# Side-chain preferences of a nanobody directed at a DUF6455 domain

The target was a DUF6455 domain-containing protein from Rhodobacterales, possibly represented here by a single domain.

Target sequence: MSEDAHRAYHEHLLGRMADVLGLDLDLEVDLTRLSRAQVERAVKRCMQCPDPSGCEIWLEEHGAGTDEAPQLCMNKALLEHLRDSY

Starting nanobody (VHH): EVQLVESGGGLVQPGGSLTLSCAASGFIFSILTFAWYRQAPGKKRELVAGILSNGTAMYMDSVKGRFTISRDNAKNSVYLQMNSLRAEDTAVYYCATRIWYVPPGGIPYKLELWGQGTLVTVSS

The two are predicted to dock like this:
């Protein structure tokens, strides 16, 4: 898998995780609650995930939405912080 | 396949009100975030308000207290109630969302979906 494909895959997983938690990272950037650099770092953290397949399974199981990111998620702290600041 | 159609724009006097509607089709509406943007002549398109899938509404400071965004999942529609309109609110208003597209055997990418826009003119 090329580096561009690996990054795109994780951008997709991160986007799905945000969606499931009722968040929209692009909207957070437009509202100036996140910078593009913070999103970039979040993608890089997601690329360090030890179990992307487990993440996909979790996302499938929680497609209707949920309150809490899984423990395995490298962005759990960020995403739950964004939700808590609403 | 997937469409956003805005309506409700028009000419209104300062202090007046308008309700914009955005009808969505061809996807799972209830899990998506929607936003209204506007673009005045000669200016960049700017965010006005957003509404998360759980109904949480967010506003830019310039419209907070005057505009209300809402959603009706049963009608697949998003609304922008605009009150106390000012000349500076004159713009084409667009409804937008973002979805992930996963092509068969391909790399997922994000699609930005925009409606055609509806013109709001605030003039005395």
């Amino acid at each position: 898998m090329s580096e561009d494909a690996h990054r795109a895959y994780h951008e997709h997983l991160l986007g799905r995780m945000a969606d499931v938690l009722g968040l929209d990272l692009d909207l957070e950037v437009d509202l100036t609650r996140l910078s593009r650099a913070q999103v970039e770092r979040a993608v890089k953290r997601c690329m360090q995930c030890p179990d992307p397949s487990g993440c996909e399974i979790w996302l499938e199981e929680h497609g209707a939405g949920t309150d809490e990111a899984p423990q395995l998620c490298m962005n759990k702290a960020l995403l739950e912080h964004l939700r808590d600041s609403y | 396949e997937v469409q956003l159609v805005e309506s409700g724009g028009g000419l209104v006097q300062p202090g007046g009100s308008l309700t914009l509607s955005c009808a969505a089709s061809g996807f799972i509406f209830s899990i998506l975030t929607f936003a209204w943007y506007r673009q005045a002549p000669g200016k960049k398109r700017e965010l006005v308000a957003g509404i998360l899938s759980n109904g949480t509404a967010m506003y830019m400071d310039s419209v907070k207290g005057r505009f209300t965004i809402s959603r009706d999942n049963a009608k697949n529609s998003v609304y922008l109630q605009m009150n106390s309109l000012r000349a500076e609110d004159t713009a084409v208003y667009y409804c937008a969302t973002r979805i992930w597209y996963v092509p068969p055997g391909g790399i997922p990418y994000k699609l930005e979906l925009w409606g055609q826009g509806t013109l709001v003119t605030v003039s005395s």

The site was largely helical and combined acidic residues (E11, D19, D24, D26, D30) with a hydrophobic patch (L27, L31, Y86), bordered by loops around G22 and A64. Numbering is sequential along each chain and follows no antibody scheme. All structures and outcomes were computed predictions, with nothing measured in a laboratory. Each mutant was built on, and compared with, the best design so far, called the template.

## M58→L

In the binder's CDR2, M58 lay against target L27, L31 and Y86. M58→L was expected to strengthen the complex, and the mutant became the template. Leucine kept the same partners, while binder T33 reached target L27 and binder M60 reached target L31. The branched side chain may have let its neighbours settle closer to the patch.

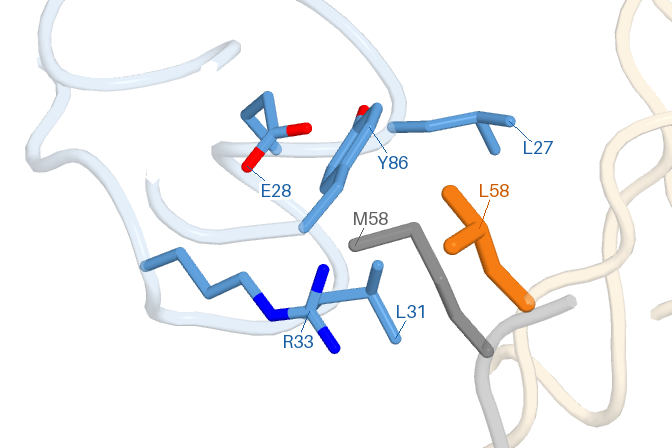
M58→L near target L27, L31 and Y86, with the old side chain gray, the new one orange and target residues blue. The close-ups each come from a single predicted structure, whose polar contacts are dashed; the text follows the consensus of the predictions, so the two can differ.

## N54→R

N54, also in CDR2, only grazed target G22. With N54→R, recognition of the target was predicted to improve, and the mutation was carried forward. Arginine rested against G22 and formed a salt bridge with target D67, suggesting that length and positive charge suited this acidic surface.

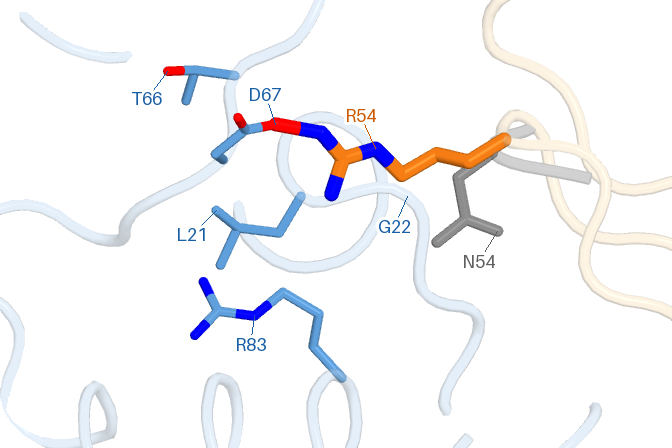
N54→R near target G22 and D67, with the old binder laid onto the new pose.

## R54→Y

Binder R54 touched target G22 and paired with D67. The computed verdict on R54→Y was greatly reduced binding. Tyrosine hydrogen-bonded to the backbone of target V20 and T66 and lay against G22 and G65, but these neutral contacts apparently could not replace the charge.

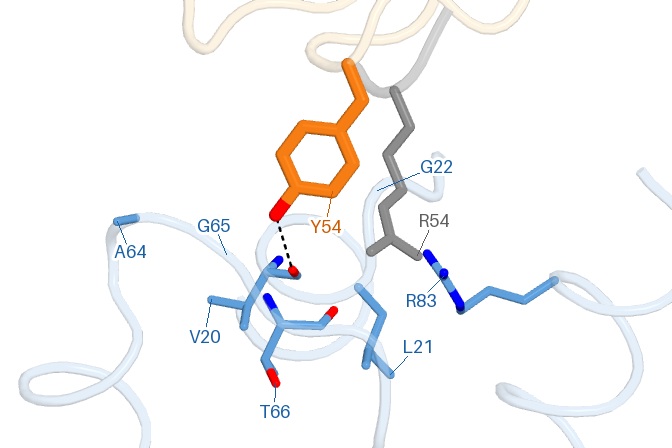
R54→Y near target V20, G22, G65 and T66.

## L52→K

L52 in CDR2 leaned on target Y86. Carrying L52→K, the binder was severely impaired in predicted binding relative to the template. Lysine met target L23, E28 and the backbone of L82, but also approached the like-charged R33. That repulsion, with the loss of the bonds from binder T33 and R98 to target D24 and D30, probably outweighed the new salt bridge to E28.

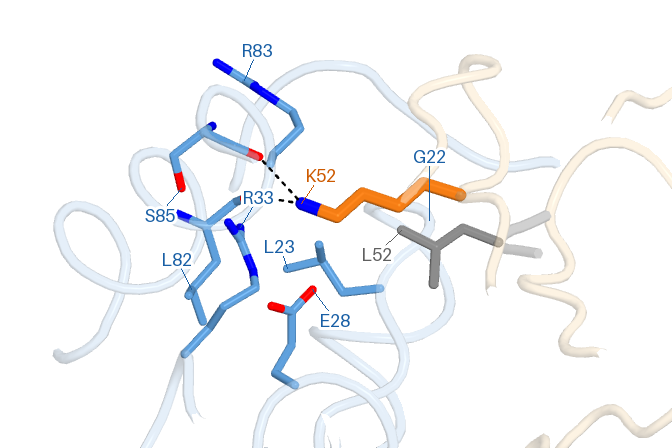
L52→K near target L23, E28, R33 and L82.

## T33→E

T33 in CDR1 was hydrogen-bonded to target D24. Of the template and the T33→E mutant, the better predicted binder was the template, by a wide margin. Glutamate placed a negative charge near target D19 and D24, making repulsion the likely cause. Binder R98 also shifted its salt bridge from target D30 to D26.

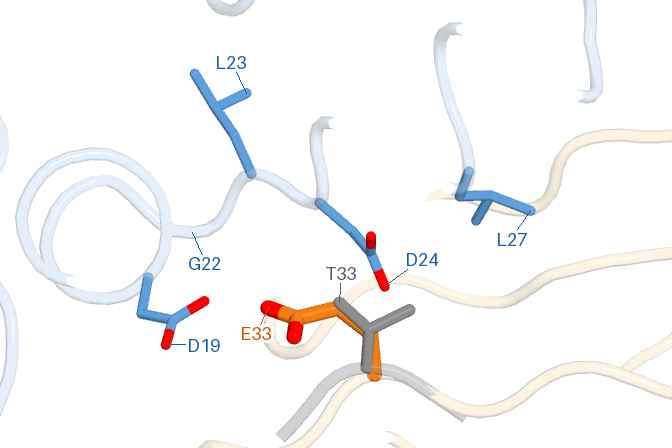
T33→E near target D19 and D24.

## P108→L

P108 in CDR3 sat against target H12. The P108→L mutant was dropped, as it was predicted to bind far worse. Leucine still touched H12, so the contacts did not explain the loss. Proline's restricted backbone may have helped to shape the loop.

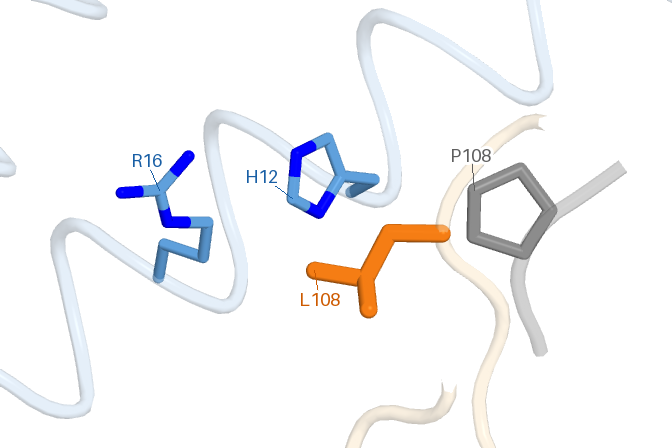
P108→L near target H12 and R16.

## R98→N

R98 in CDR3 ran alongside target D26 and formed a salt bridge with D30. R98→N was expected to weaken the complex. Asparagine made no lasting contact with the target, presumably because it lacked both the reach and the charge to engage these aspartates.

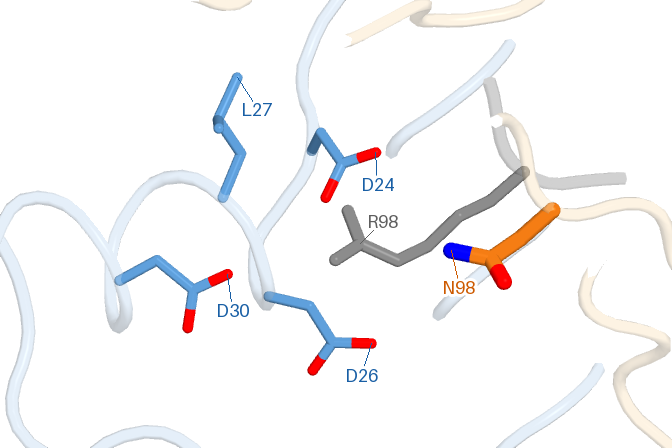
R98→N near target D26 and D30.

## L58→F

In the template, binder L58 contacted target L31 and Y86. With L58→F, recognition was predicted to deteriorate. Phenylalanine additionally touched target L27 and R33, but binder M60 lost its hold on L31. The rigid ring may have gained its contacts at the expense of the surrounding fit.

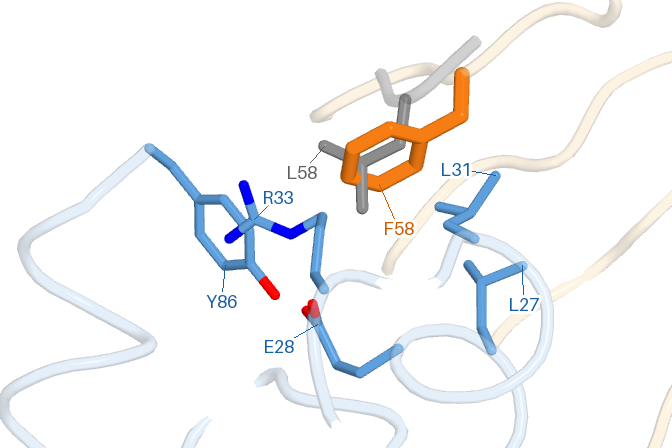
L58→F near target L27, L31, R33 and Y86.

## L52→Y

Binder L52 had target Y86 as its partner. The computed verdict on L52→Y was sharply reduced binding. Tyrosine spread over target G22, L23, D24 and L27 and hydrogen-bonded to E28, while binder T33 lost its bond to D24. Lysine had broken the same bond, suggesting that longer side chains here disturbed it.

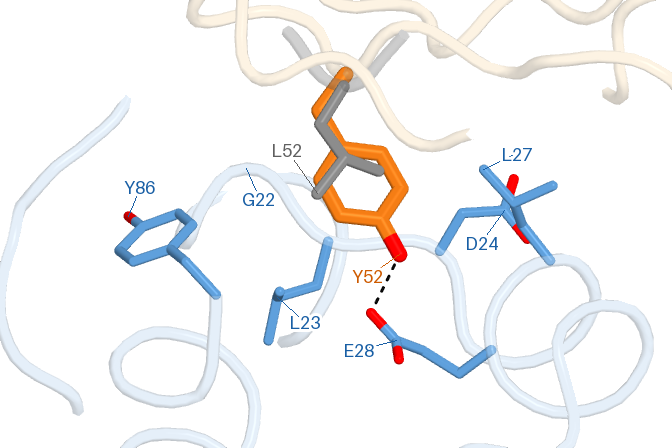
L52→Y near target G22, L23, D24, L27 and E28.

## L58→R

Binder L58 rested on target L31 and Y86. Carrying L58→R, the binder was greatly improved in predicted binding and became the template. Arginine lay across target L27, L31 and Y86 without forming a salt bridge, a reminder that its long stem can serve as a packing surface.

Elsewhere, binder Y37 closed against target D30, binder L52 moved from target Y86 to G22, and binder S53 gained a hydrogen bond to target D19. Binder R54 gave up target D67, and binder T56 left target Y86. The benefit may have come from this wider adjustment, perhaps helped by added positive charge near an acidic site.

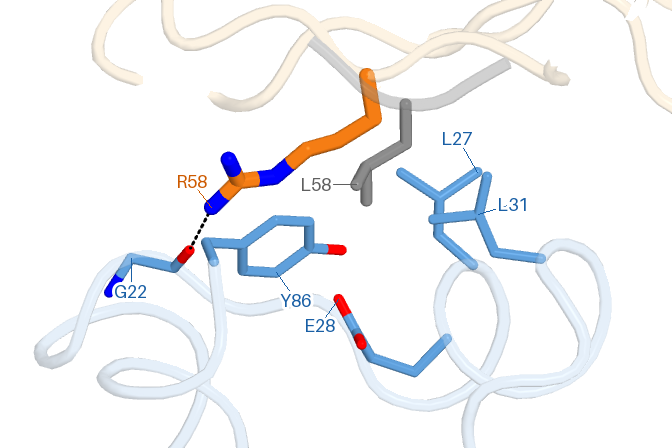
L58→R near target L27, L31 and Y86.

## R58→Y

Binder R58 spanned target L27, L31 and Y86. Between the template and the R58→Y mutant, the predictions strongly favored the template. Tyrosine kept L27 and L31 but lost Y86, the binder shifted, and its framework residue Y37 parted from target D30. As with phenylalanine, a ring seemed to fit poorly.

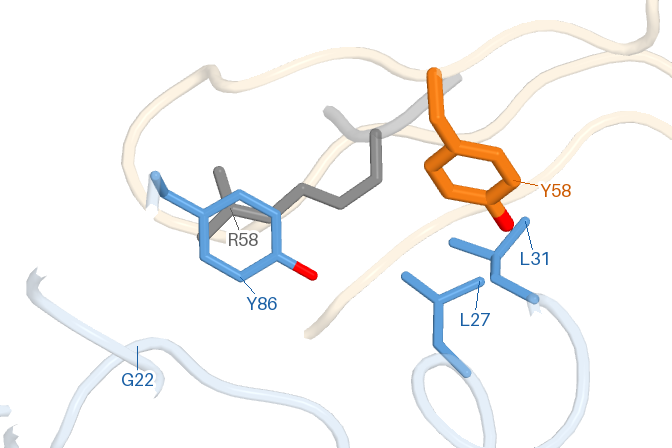
R58→Y near target L27, L31 and Y86.

## R58→S

R58→S shortened the binder side chain that covered target L27, L31 and Y86. The mutant was set aside, with much weaker predicted binding. Serine reached only L31, and the bond from binder S53 to target D19 disappeared. It was probably too small to span the patch.

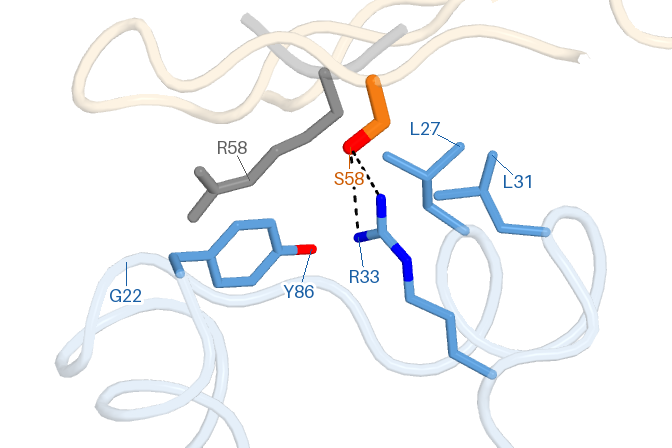
R58→S near target L27, L31 and Y86.

## T33→H

Binder T33 touched and hydrogen-bonded to target D24. T33→H was expected to leave the strength of the complex about unchanged, and the template was retained. Histidine stayed against D24 but bonded to target D19, which binder S53 released. The exchanged polar contacts may have roughly cancelled.

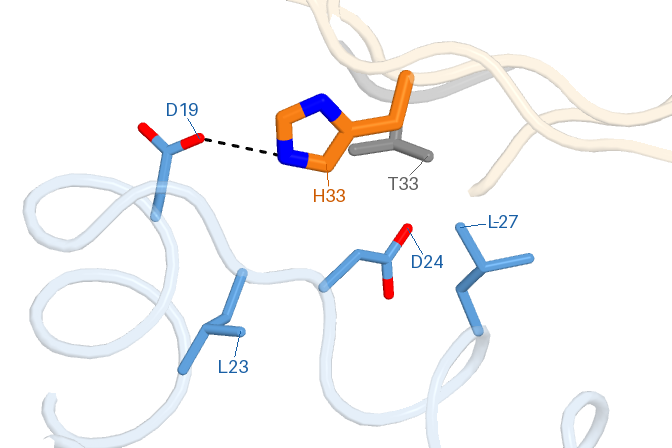
T33→H near target D19 and D24.

## R58→M

R58→M restored the binder's starting residue at the contact with target L27, L31 and Y86. Recognition was predicted to deteriorate markedly. Methionine touched the same residues, yet binder Y37 and L47 both lost contact with target D30. Arginine's advantage therefore seemed to lie in how the surrounding interface was seated.

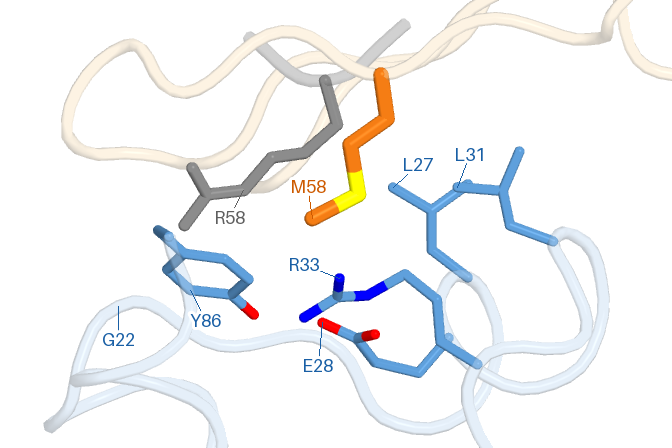
R58→M near target L27, L31 and Y86.

## R54→I

In this template, binder R54 formed a salt bridge with target D19, touched A64 and hydrogen-bonded to the backbone of D19, G63 and A64. The computed verdict on R54→I was reduced binding. Isoleucine found no stable partner, and binder S53 lost its bond to D19. A short hydrocarbon side chain presumably had little to offer these polar groups.

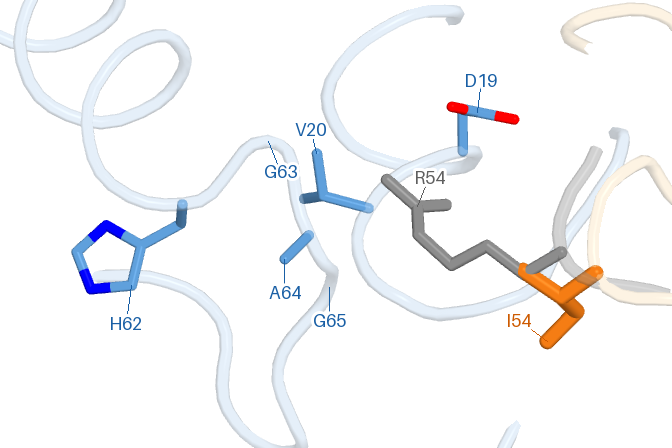
R54→I near target D19, G63 and A64.

## W100→R

W100 in CDR3 lay on target E11 and H12. Carrying W100→R, the binder was heavily impaired in modelled binding. Arginine touched only target G15, and salt bridges from binder R98 to target D26 and from binder K110 to target E11 were lost. Extra positive charge apparently could not stand in for the broad indole ring.

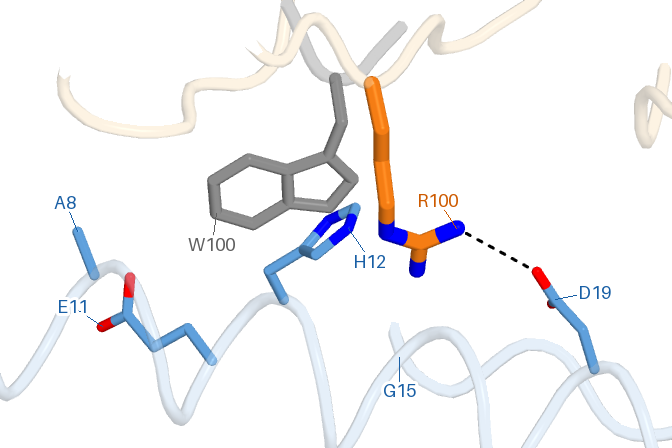
W100→R near target E11, H12 and G15.

## R58→W

R58→W put an indole where the binder met target L27, L31 and Y86. Of the two designs, the template was by far the better predicted binder. Tryptophan missed Y86, the binder moved, and its T33 and Y37 lost their hydrogen bonds to target D24 and D30. Aromatic bulk again appeared to unseat nearby contacts.

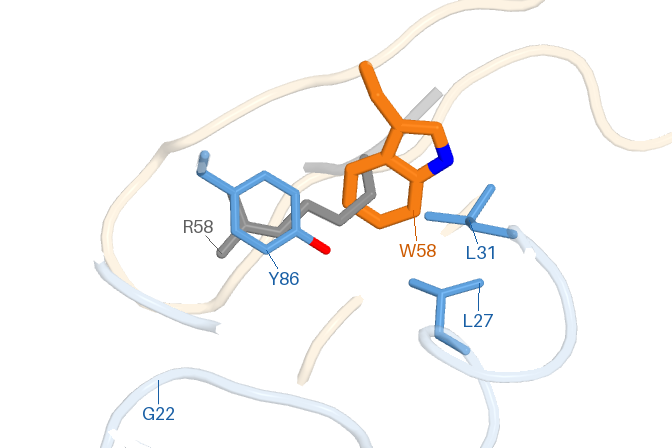
R58→W near target L27, L31 and Y86.

## L52→Y in the presence of R58

Binder L52 now sat against target G22 and L23, giving L52→Y a different setting. The mutant was discarded, with far poorer predicted binding. Tyrosine again bonded to target E28 while binder T33 lost its bond to target D24. The binder also shifted, bringing its R58 near target R33, so repulsion may have added to the crowding.

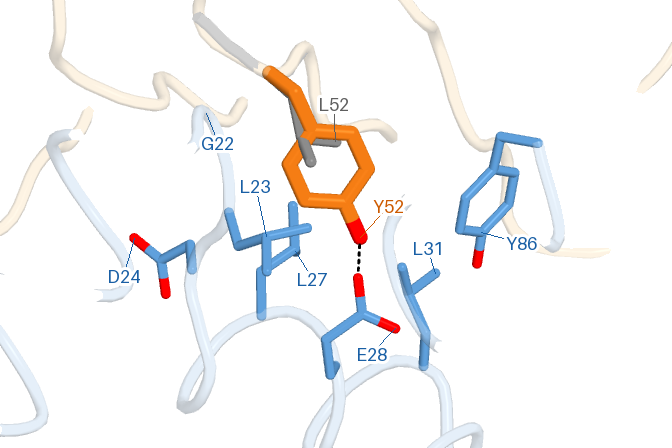
L52→Y near target L23, D24, L27 and E28, with the old binder laid onto the new pose.

## W100→H

Binder W100 covered target E11 and H12. W100→H was expected to weaken the complex greatly. In an altered pose, histidine contacted target H12, G15, R16 and D19 and made new hydrogen bonds, but binder K110 lost target E11 and binder R54 lost its bond to target A64. The larger ring of tryptophan may have held an orientation that mattered more than the added bonds.

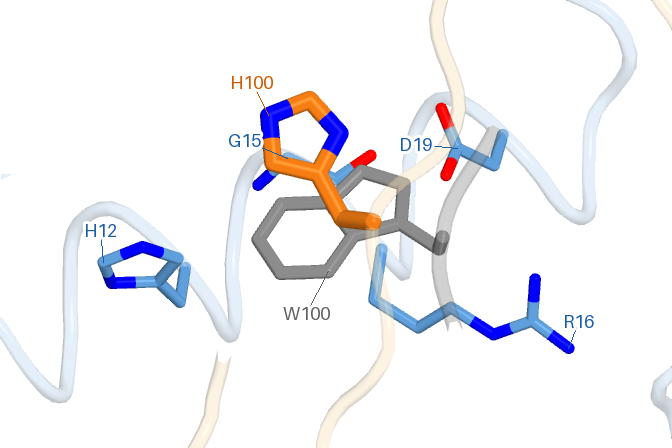
W100→H near target H12, G15, R16 and D19, with the old binder laid onto the new pose.

## N54→R and M58→R together

The best design differed from the start by N54→R and M58→R, the latter reached by way of leucine. Its predicted binding was far better than that of the start, and its interface was modelled with confidence.

Final sequence: EVQLVESGGGLVQPGGSLTLSCAASGFIFSILTFAWYRQAPGKKRELVAGILSRGTARYMDSVKGRFTISRDNAKNSVYLQMNSLRAEDTAVYYCATRIWYVPPGGIPYKLELWGQGTLVTVSS

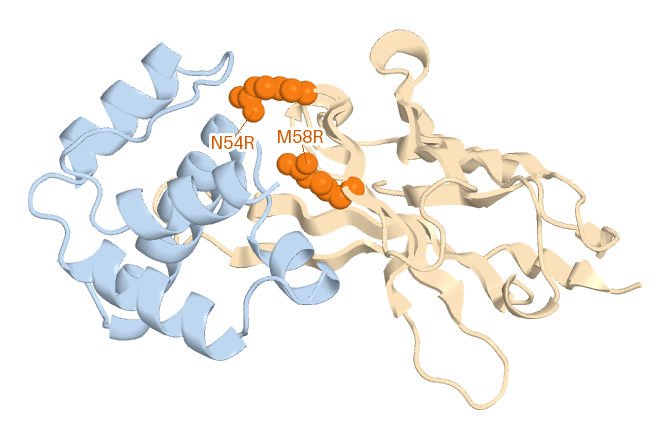
The whole final complex, with the target pale blue, the binder pale orange and binder R54 and R58 as orange spheres.

The predictions favored arginine at binder position 58, stretched over target L27, L31 and Y86, and at position 54, engaging target D19 and the backbone of G63 and A64. In CDR3 they favored arginine at 98 against target D26 and D30, tryptophan at 100 against target E11 and H12, and proline at 108, possibly for loop shape. Binder position 52 did best with a compact leucine, while position 33 accepted threonine or histidine beside target D24. Binder Y37, L47, S53, M60, I107 and K110 completed the modelled interface but were not varied.

The predictions disfavored an acid at binder position 33, lysine or tyrosine at 52, uncharged replacements at 54 and 98, and aromatic or very small residues at 58. Positive charge helped only at particular positions, despite the acidic site, and new contacts at a mutated residue were a poor guide when the bonds to target D24, D30 or E11 were lost.